Side-chain replacements in an antibody Fv against a Myxococcia PDZ domain-containing protein

The surface this antibody covered was mostly beta strand, on a PDZ domain-containing protein from Myxococcia. It held a hydrophobic patch bordered by glutamates, with two glycine-containing loops and a short stretch of helix at its edges. Every structure and binding outcome here came from computation, and nothing was measured.

Target sequence: MSPQSRKAAALALGIAFLASCGGAGRGQPAGGIHAKLGYSEGGGLRVVEAPAGGAADLAGIRTNDVIITINGVSVRELDYEEIVERLRGPVGSTVQLEVFRAGEVNTVVVMRQAYSR

Starting Fv: VH: EVQLVESGPALVKPTQTLTLTCSFSGFSLGTGLVGISWIRQPPGKALEWLALILVYKTFEYITYSSSLKTRLTISKDTSKSQVVLTMTNMDPVDTATYYCARMGYDKTRRANYFDLWGRGTLVTVSS VL: QPVLTQPPSASGTPGQRVTISCSGSSSNIGAQAVSWYQQVPGTAPKLLIYGNNQRPSGVPDRFSGSKSATSASLAISGLQSEDEADYYCAAVDENVTNPWVFGGGTKLTVL

Here is the predicted structure of the unmutated complex.
């Protein structure tokens, strides 16, 4: 899969919605923010959907918000794999996002959730 | 000193494309949430907002007046400290003074406002 | 047509208090902070009030702003001849028609 194909896959939504926890693991499963994301023309990640009750929704993220930074690093400077890696992490850990909405930039802290089957 | 200066043609013929440049100094785009907007005023009439480019770090957000969106393009050139507005298919009704203005943001009050204005440049559209 | 409605004119004598209204809707003034601009004839607009009621440095304290529901008001106490100007309110509109909206302006005459 070429880097450009993985970039297009990042636009295919559900980057943070991985079923990687489907195994019979007893360790701490990988968590995410439960949001469908796509690249924004302005150099961020537009929230296509933040399902009710998911980590992004609980943190106050809304549809059409634009994620500008992940833990202080600009999304424009990250490729697809780096974005996925930074959004994923141990369940219960946090990720800090700067989010653009309606002419404002706000810091949002999201507690990563386990993906259900 | 912090300032904005508009430049461009004083006279444009109908159907031509207008290009206006806003040269800014004494501040940078991107270290905080800062924008540059174009606002025009026909002689003796009210202010009319045209376009905005907001910048935060490497992120850009661009919006246009909905009635003029198909005729407007706003862009920045960070290396020259400039913002450029292009407006296509000019008509005599577009005769106005064109201002660029800086849009600031007060996070505590969640307020956007135009805190710095250029002197404006009169553009007359006439055959 | 401006989305924000202002009276086209207002007047007062030196020393009086004058108010200028700005009527909007739930998508603009009802949801967003209001700013006010003063434009002396022949000059560029100047920020007078932001965040509904905040004065930037250099604006005299006789200028004040307020907001209630979907309306805003600019008050000028101790009116002076130099206050003769056009006054505009502005706000962001959360609807997509025009993201920034200005009032139609109020020409203040000092008699």
């Amino acid at each position: 899969m070429s880097p450009q194909s993985r970039k297009a896959a990042a636009l295919a939504l559900g980057i943070a919605f991985l079923a990687s926890c489907g195994g019979a693991g007893r360790g701490q499963p990988a968590g995410g923010i439960h949001a469908k994301l796509g690249y924004s023309e302005g150099g961020g990640l537009r929230v296509v959907e933040a399902p009710a009750g998911g980590a992004a929704d609980l943190a106050g993220i809304r549809t059409n918000d634009v994620i500008i930074t992940i833990n202080g690093v600009s999304v424009r400077e990250l490729d697809y794999e780096e974005i996925v890696e930074r959004l994923r992490g141990p369940v219960g850990s946090t990720v800090q996002l700067e989010v653009f909405r309606a002419g404002e930039v706000n810091t949002v802290v999201v507690m990563r959730q386990a993906y259900s089957r | 000193e912090v300032q904005l200066v508009e430049s461009g043609p004083a006279l444009v013929k109908p159907t031509q494309t207008l290009t206006l440049t806003c040269s800014f100094s004494g501040f940078s785009l991107g270290t905080g949430l800062v924008g540059i907007s174009w606002i025009r005023q026909p002689p003796g009439k009210a202010l009319e907002w045209l376009a905005l480019i907001l910048v935060y770090k490497t992120f850009e957000y661009i919006t246009y007046s909905s009635s003029l969106k198909t005729r407007l393009t706003i862009s920045k050139d960070t290396s020259k400290s400039q913002v450029v507005l292009t407006m296509t298919n000019m008509d005599p009704v577009d005769t106005a003074t064109y201002y660029c203005a800086r849009m600031g943001y007060d996070k505590t009050r969640r307020a956007n406002y135009f805190d710095l204005w250029g002197r404006g440049t009169l553009v007359t559209v006439s055959s | 047509q401006p989305v924000l409605t202002q009276p086209p004119s207002a007047s007062g004598t030196p020393g009086q208090r004058v108010t200028i209204s700005c009527s909007g809707s739930s998508s603009n003034i009802g949801a967003q902070a209001v700013s006010w601009y003063q434009q002396v004839p022949g000059t560029a607009p100047k920020l007078l009030i932001y965040g509904n009621n905040q004065r930037p440095s250099g604006v005299p304290d006789r200028f004040s702003g307020s907001k209630s529901a979907t309306s805003a008001s600019l008050a000028i106490s101790g009116l002076q001849s130099e206050d003769e100007a056009d006054y505009y309110c502005a706000a962001v509109d959360e609807n997509v028609t025009n993201p920034w909206v200005f009032g139609g302006g109020t020409k203040l005459t000092v008699l």

HC and LC mark the binder's heavy and light chains, each numbered sequentially instead of by an antibody scheme. In the starting model, CDR-H2 lay across target V66, I68 and F100, with HC Y56 and HC K57 engaging target E98. CDR-H1 and CDR-H3 met the stretch from target G103 to V105.

Predicted affinity following LC P99F turned out higher. The proline in CDR-L3 had made no steady contact with the target, whereas the phenylalanine rested against target A102. The larger side chain probably reached a small nonpolar surface that had been left uncovered. The replacement was carried forward.

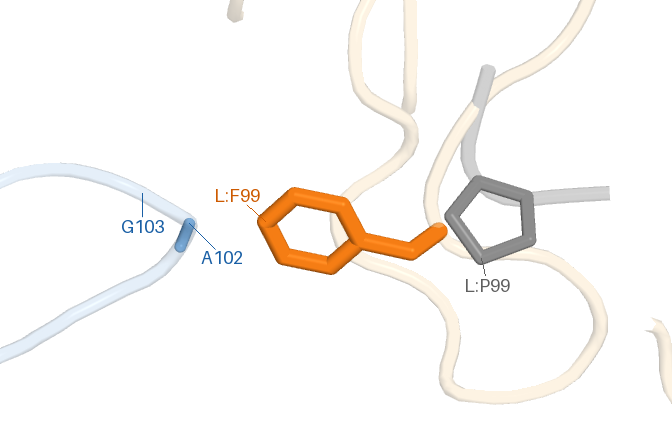
LC P99F beside target A102 and G103, with the old side chain in gray, the new one in orange and target residues in blue. These views use one predicted model apiece and draw its polar contacts as dashes; some don't hold up in repeat predictions, and the text doesn't count them.

Calculations indicated that HC T58D favored complex formation. Both residues at this CDR-H2 position hydrogen bonded to target S74 and lay against target R76, with a backbone hydrogen bond to it. A negative charge beside that arginine plausibly helped, enough to outweigh the like charge of nearby target E77. The aspartate joined the running best.

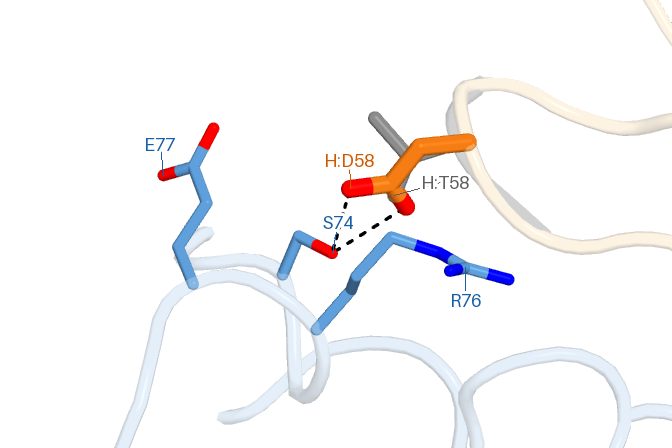
HC T58D with target S74, R76 and E77.

HC N112D, in CDR-H3, was predicted to weaken binding. The asparagine had hydrogen bonded to the backbone of target G103, and aspartate stayed in contact but lost the bond. Its carboxylate cannot donate a hydrogen bond as an amide can, which may explain the result. LC E94 also lost its contact with target A102, and the variant was dropped.

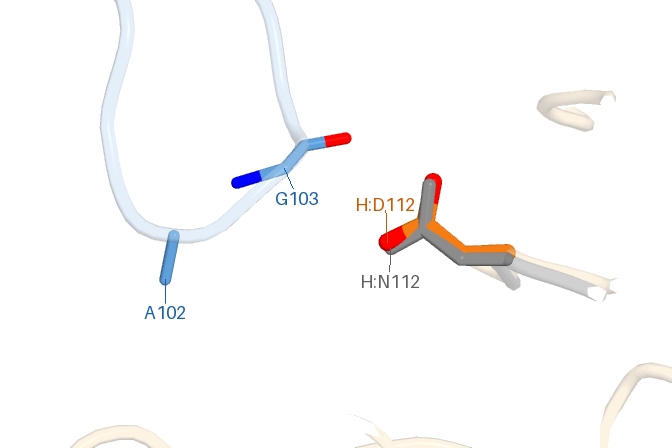
HC N112D with target A102 and G103.

With HC L33N introduced, the prediction was much looser binding. The CDR-H1 leucine had sat against target E104 and V105, while the asparagine variant could not be placed on the target with confidence. That left no new contacts to interpret, though a polar amide would likely be a poor partner for the valine. Leucine stayed.

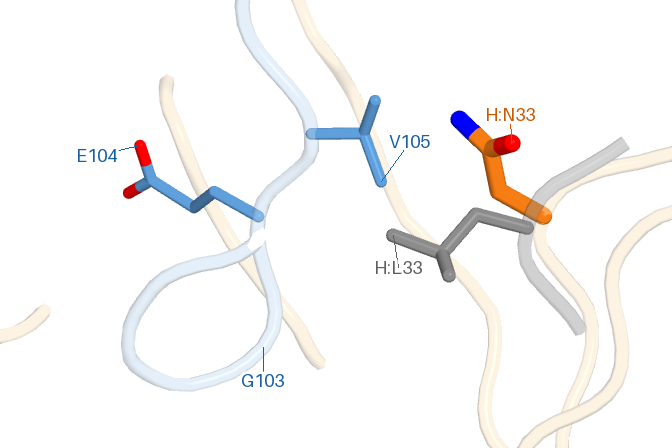
HC L33N laid onto the earlier design's pose, with target G103, E104 and V105.

HC N112L, when placed in the running best, shifted predicted binding unfavorably. Leucine still touched target G103 but could not make the asparagine's hydrogen bond. HC L54 and LC F99 gained contact with that glycine, while LC E94 came away from target A102. The extra packing apparently did not make up for the bond, and the replacement was not kept.

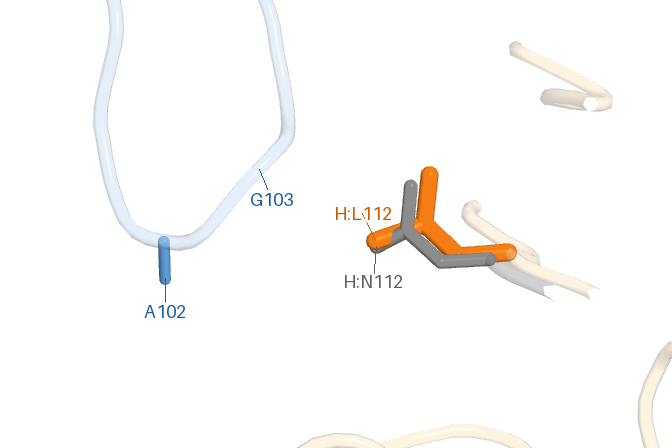
HC N112L with target A102 and G103.

For the HC F59L variant, the computed verdict was a badly impaired binder. This CDR-H2 phenylalanine had spanned target G42, V66, I68 and F100, and with leucine no reliable pose emerged. Hydrophobicity alone seemed insufficient, perhaps because covering the patch took a broad, flat ring. Phenylalanine was retained.

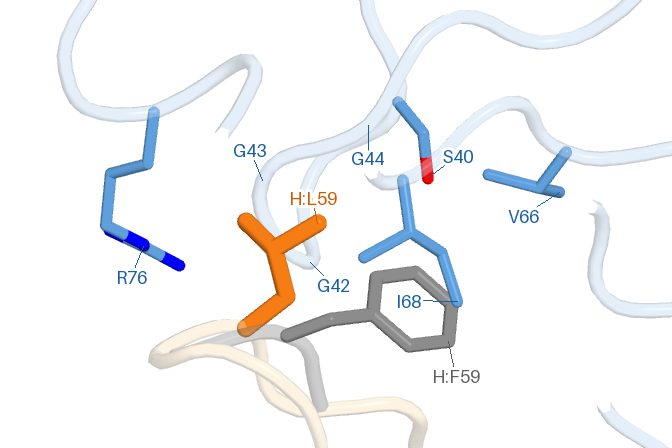
HC F59L laid onto the earlier design's pose, with target residues including G42, V66, I68 and R76.

Modelled affinity after HC L54W came out far lower. The leucine, also in CDR-H2, had leaned on target F100, and the tryptophan variant had no trustworthy placement. A reasonable guess is that the indole was too bulky for the space beside that ring. The running best kept its leucine.

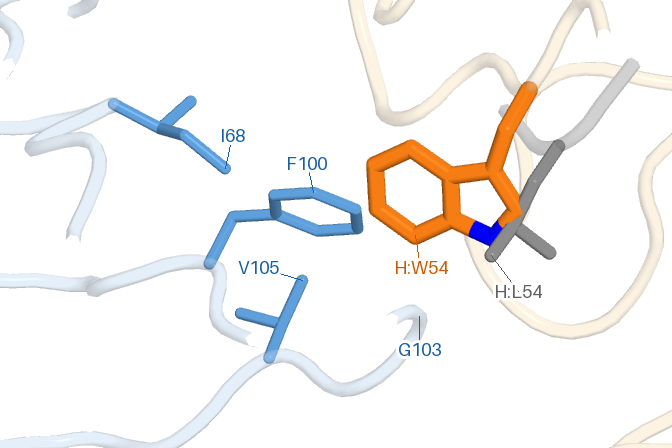
HC L54W with target I68, F100, G103 and V105.

The calculations indicated that HC N112S disfavored complex formation. Serine only grazed target G103, where asparagine had both packed and hydrogen bonded. A hydroxyl can donate a hydrogen bond, but on so short a side chain it probably could not reach. Asparagine again stayed.

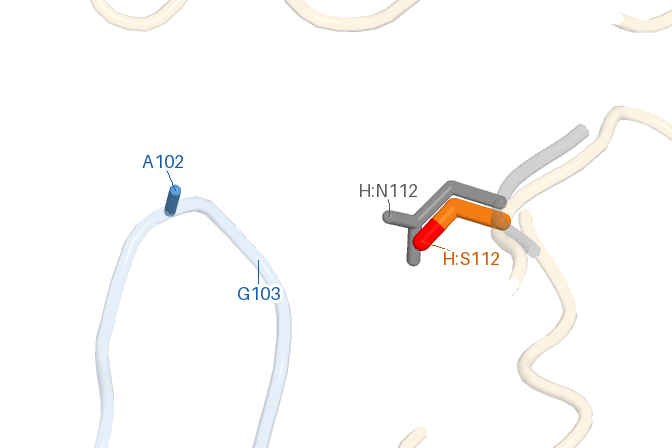
HC N112S with target A102 and G103.

In the computational screen, LC E94F was predicted to weaken binding. Glutamate and phenylalanine at this CDR-L3 position both lay against target A102, so the contacts did not explain the loss. The glutamate remained.

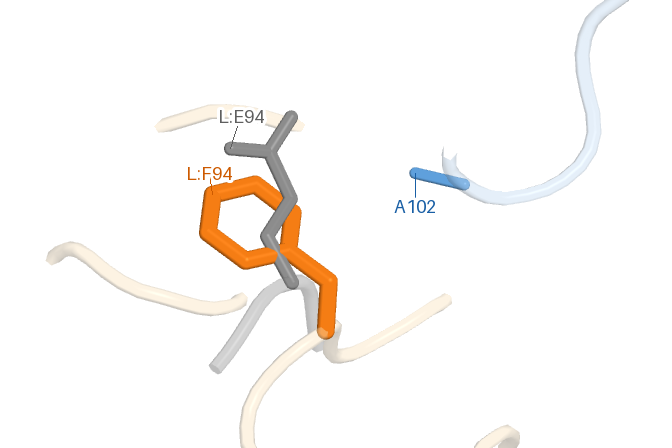
LC E94F with target A102.

Introducing LC F99L gave much looser predicted binding. Leucine still met target A102, as the phenylalanine had, although LC E94 lost its contact with that alanine. Those changes hardly accounted for so large a drop. With both proline and leucine faring worse, the ring's size or shape may have mattered, and phenylalanine was kept.

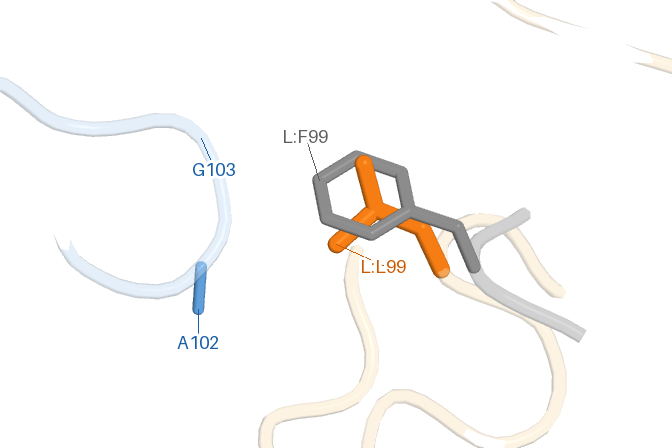
LC F99L with target A102 and G103.

Placed in the running best, HC F59G shifted computed binding sharply for the worse. Glycine held no steady contact with the target, and the Fv adopted a different pose. Removing the ring from target G42, V66, I68 and F100 presumably took away an anchor that had set the antibody's orientation. The variant was discarded.

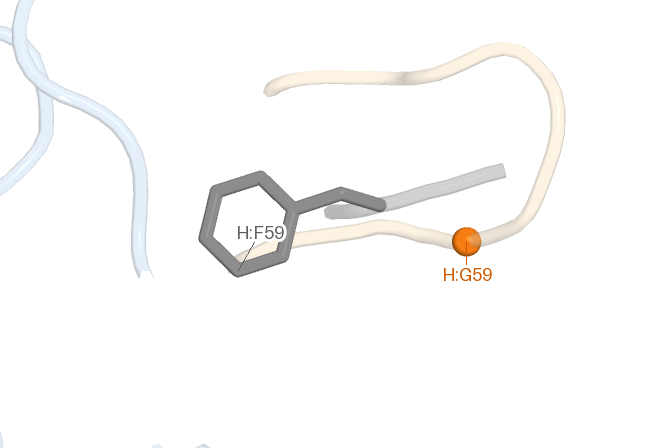
HC F59G with the old binder laid onto the new pose and no target residue close enough to draw.

The predicted verdict on HC R110N was an impaired binder. The CDR-H3 arginine had lain along target E104 and formed a salt bridge with it. Asparagine kept the contact but had no charge to offer, which was the likely cost. Arginine stayed in place.

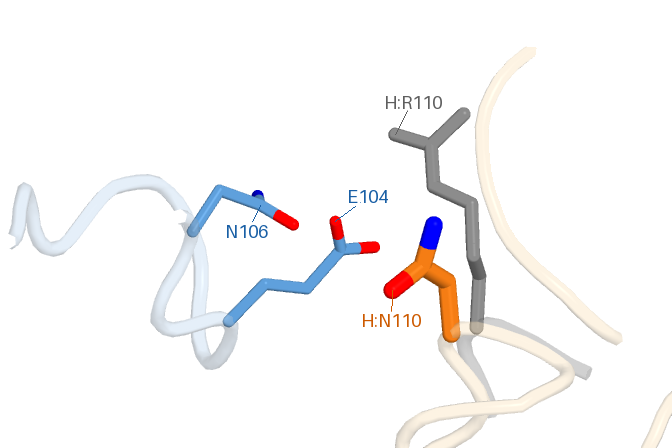
HC R110N with target E104 and N106.

Computed affinity following LC Q32K turned out higher. The CDR-L1 glutamine had only brushed target A102 and E104. Lysine packed against that alanine, hydrogen bonded to its backbone and made a salt bridge with the glutamate. Its reach and positive charge seemed to suit this acidic edge, even though LC E94 lost touch with target A102. The replacement was carried forward.

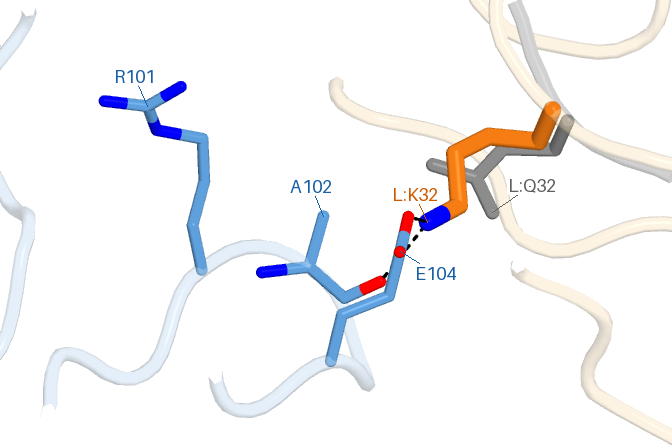
LC Q32K with target R101, A102 and E104.

Calculations indicated that HC E60D was roughly neutral toward complex formation. This CDR-H2 position bonded to target G42 backbone to backbone both before and after, which probably explains why side-chain length mattered little. HC Y105 gained a hydrogen bond to target E104 without clear benefit, and the running best kept its glutamate.

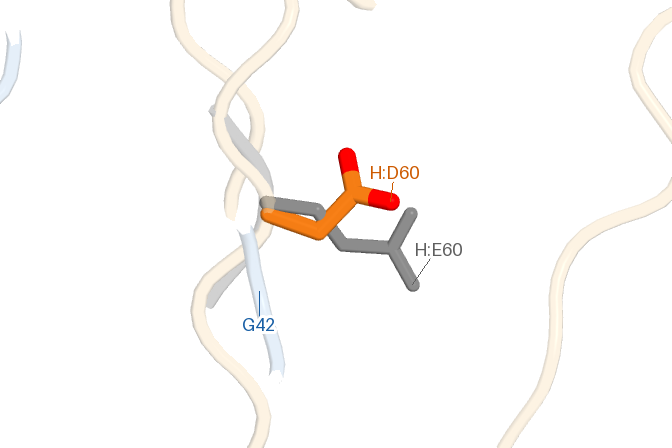
HC E60D with target G42.

LC K32N was predicted to weaken binding. The salt bridge to target E104 and the bond to the backbone of target A102 both disappeared, leaving only glancing contact, while LC E94 returned to the alanine. Asparagine thus behaved much like the original glutamine, supporting the idea that this position needed length and charge. Lysine was retained.

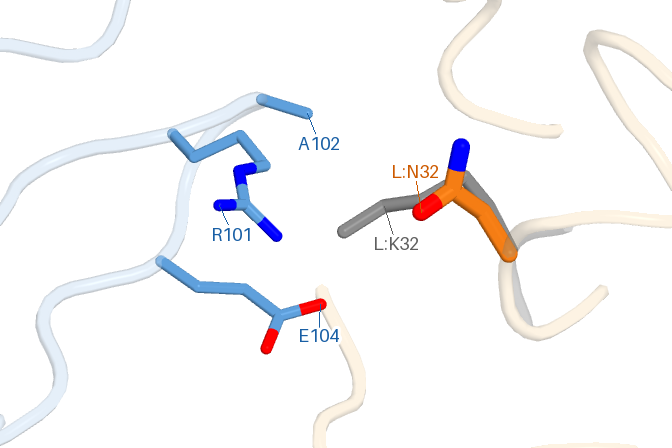
LC K32N with target R101, A102 and E104.

With HC F59H introduced, the model showed far looser binding. Histidine hydrogen bonded to the backbones of target G42 and G43 and touched both, along with target I68, but lost the phenylalanine's contacts with target V66 and F100. HC Y105 also gained a bond to target E104. The added polar bonds apparently could not replace coverage of the hydrophobic patch, and the variant was set aside.

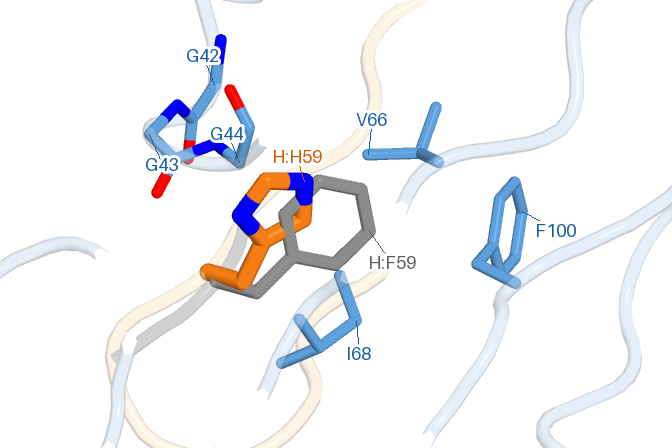
HC F59H with target G42, G43, G44, V66, I68 and F100.

The best design overall combined LC P99F, HC T58D and LC Q32K. It was predicted to bind far better than the starting Fv, with a confidently modelled interface.

Final Fv: VH: EVQLVESGPALVKPTQTLTLTCSFSGFSLGTGLVGISWIRQPPGKALEWLALILVYKDFEYITYSSSLKTRLTISKDTSKSQVVLTMTNMDPVDTATYYCARMGYDKTRRANYFDLWGRGTLVTVSS VL: QPVLTQPPSASGTPGQRVTISCSGSSSNIGAKAVSWYQQVPGTAPKLLIYGNNQRPSGVPDRFSGSKSATSASLAISGLQSEDEADYYCAAVDENVTNFWVFGGGTKLTVL

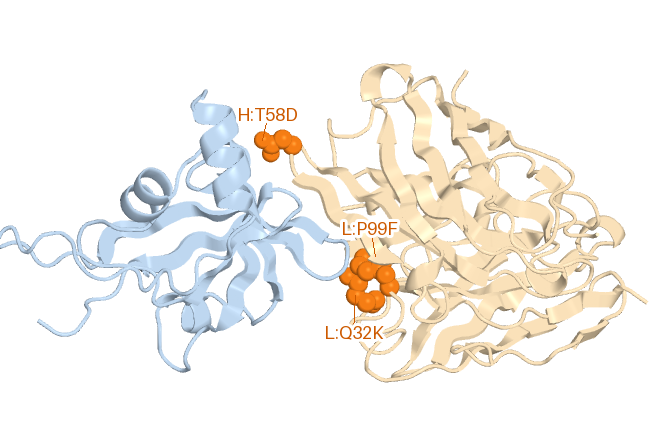
The whole final complex, with the target in pale blue, the binder in pale orange and the side chains that differ from the start as orange spheres.

For this target, the predictions favored a closely fitted hydrophobic center: phenylalanine at HC 59 over target V66, I68 and F100, leucine at HC 54 beside target F100, and leucine at HC 33 against target E104 and V105. At the loop formed by target A102 and G103, they favored phenylalanine at LC 99 and a hydrogen-bonding asparagine at HC 112. Around the rim they favored complementary charge, with long cationic side chains at HC 110 and LC 32 for target E104 and aspartate at HC 58 near target R76. HC 60 bonded through its backbone and accepted either acidic residue.

The replacements to avoid most, by these predictions, were smaller or more polar residues at HC 59, leucine at LC 99, a bulky ring at HC 54 and a polar amide at HC 33. Giving up a salt bridge to target E104 or the hydrogen bond to target G103 also cost predicted binding, as did phenylalanine at LC 94. The modelled gains all came from the edges of the interface, with its hydrophobic center left intact.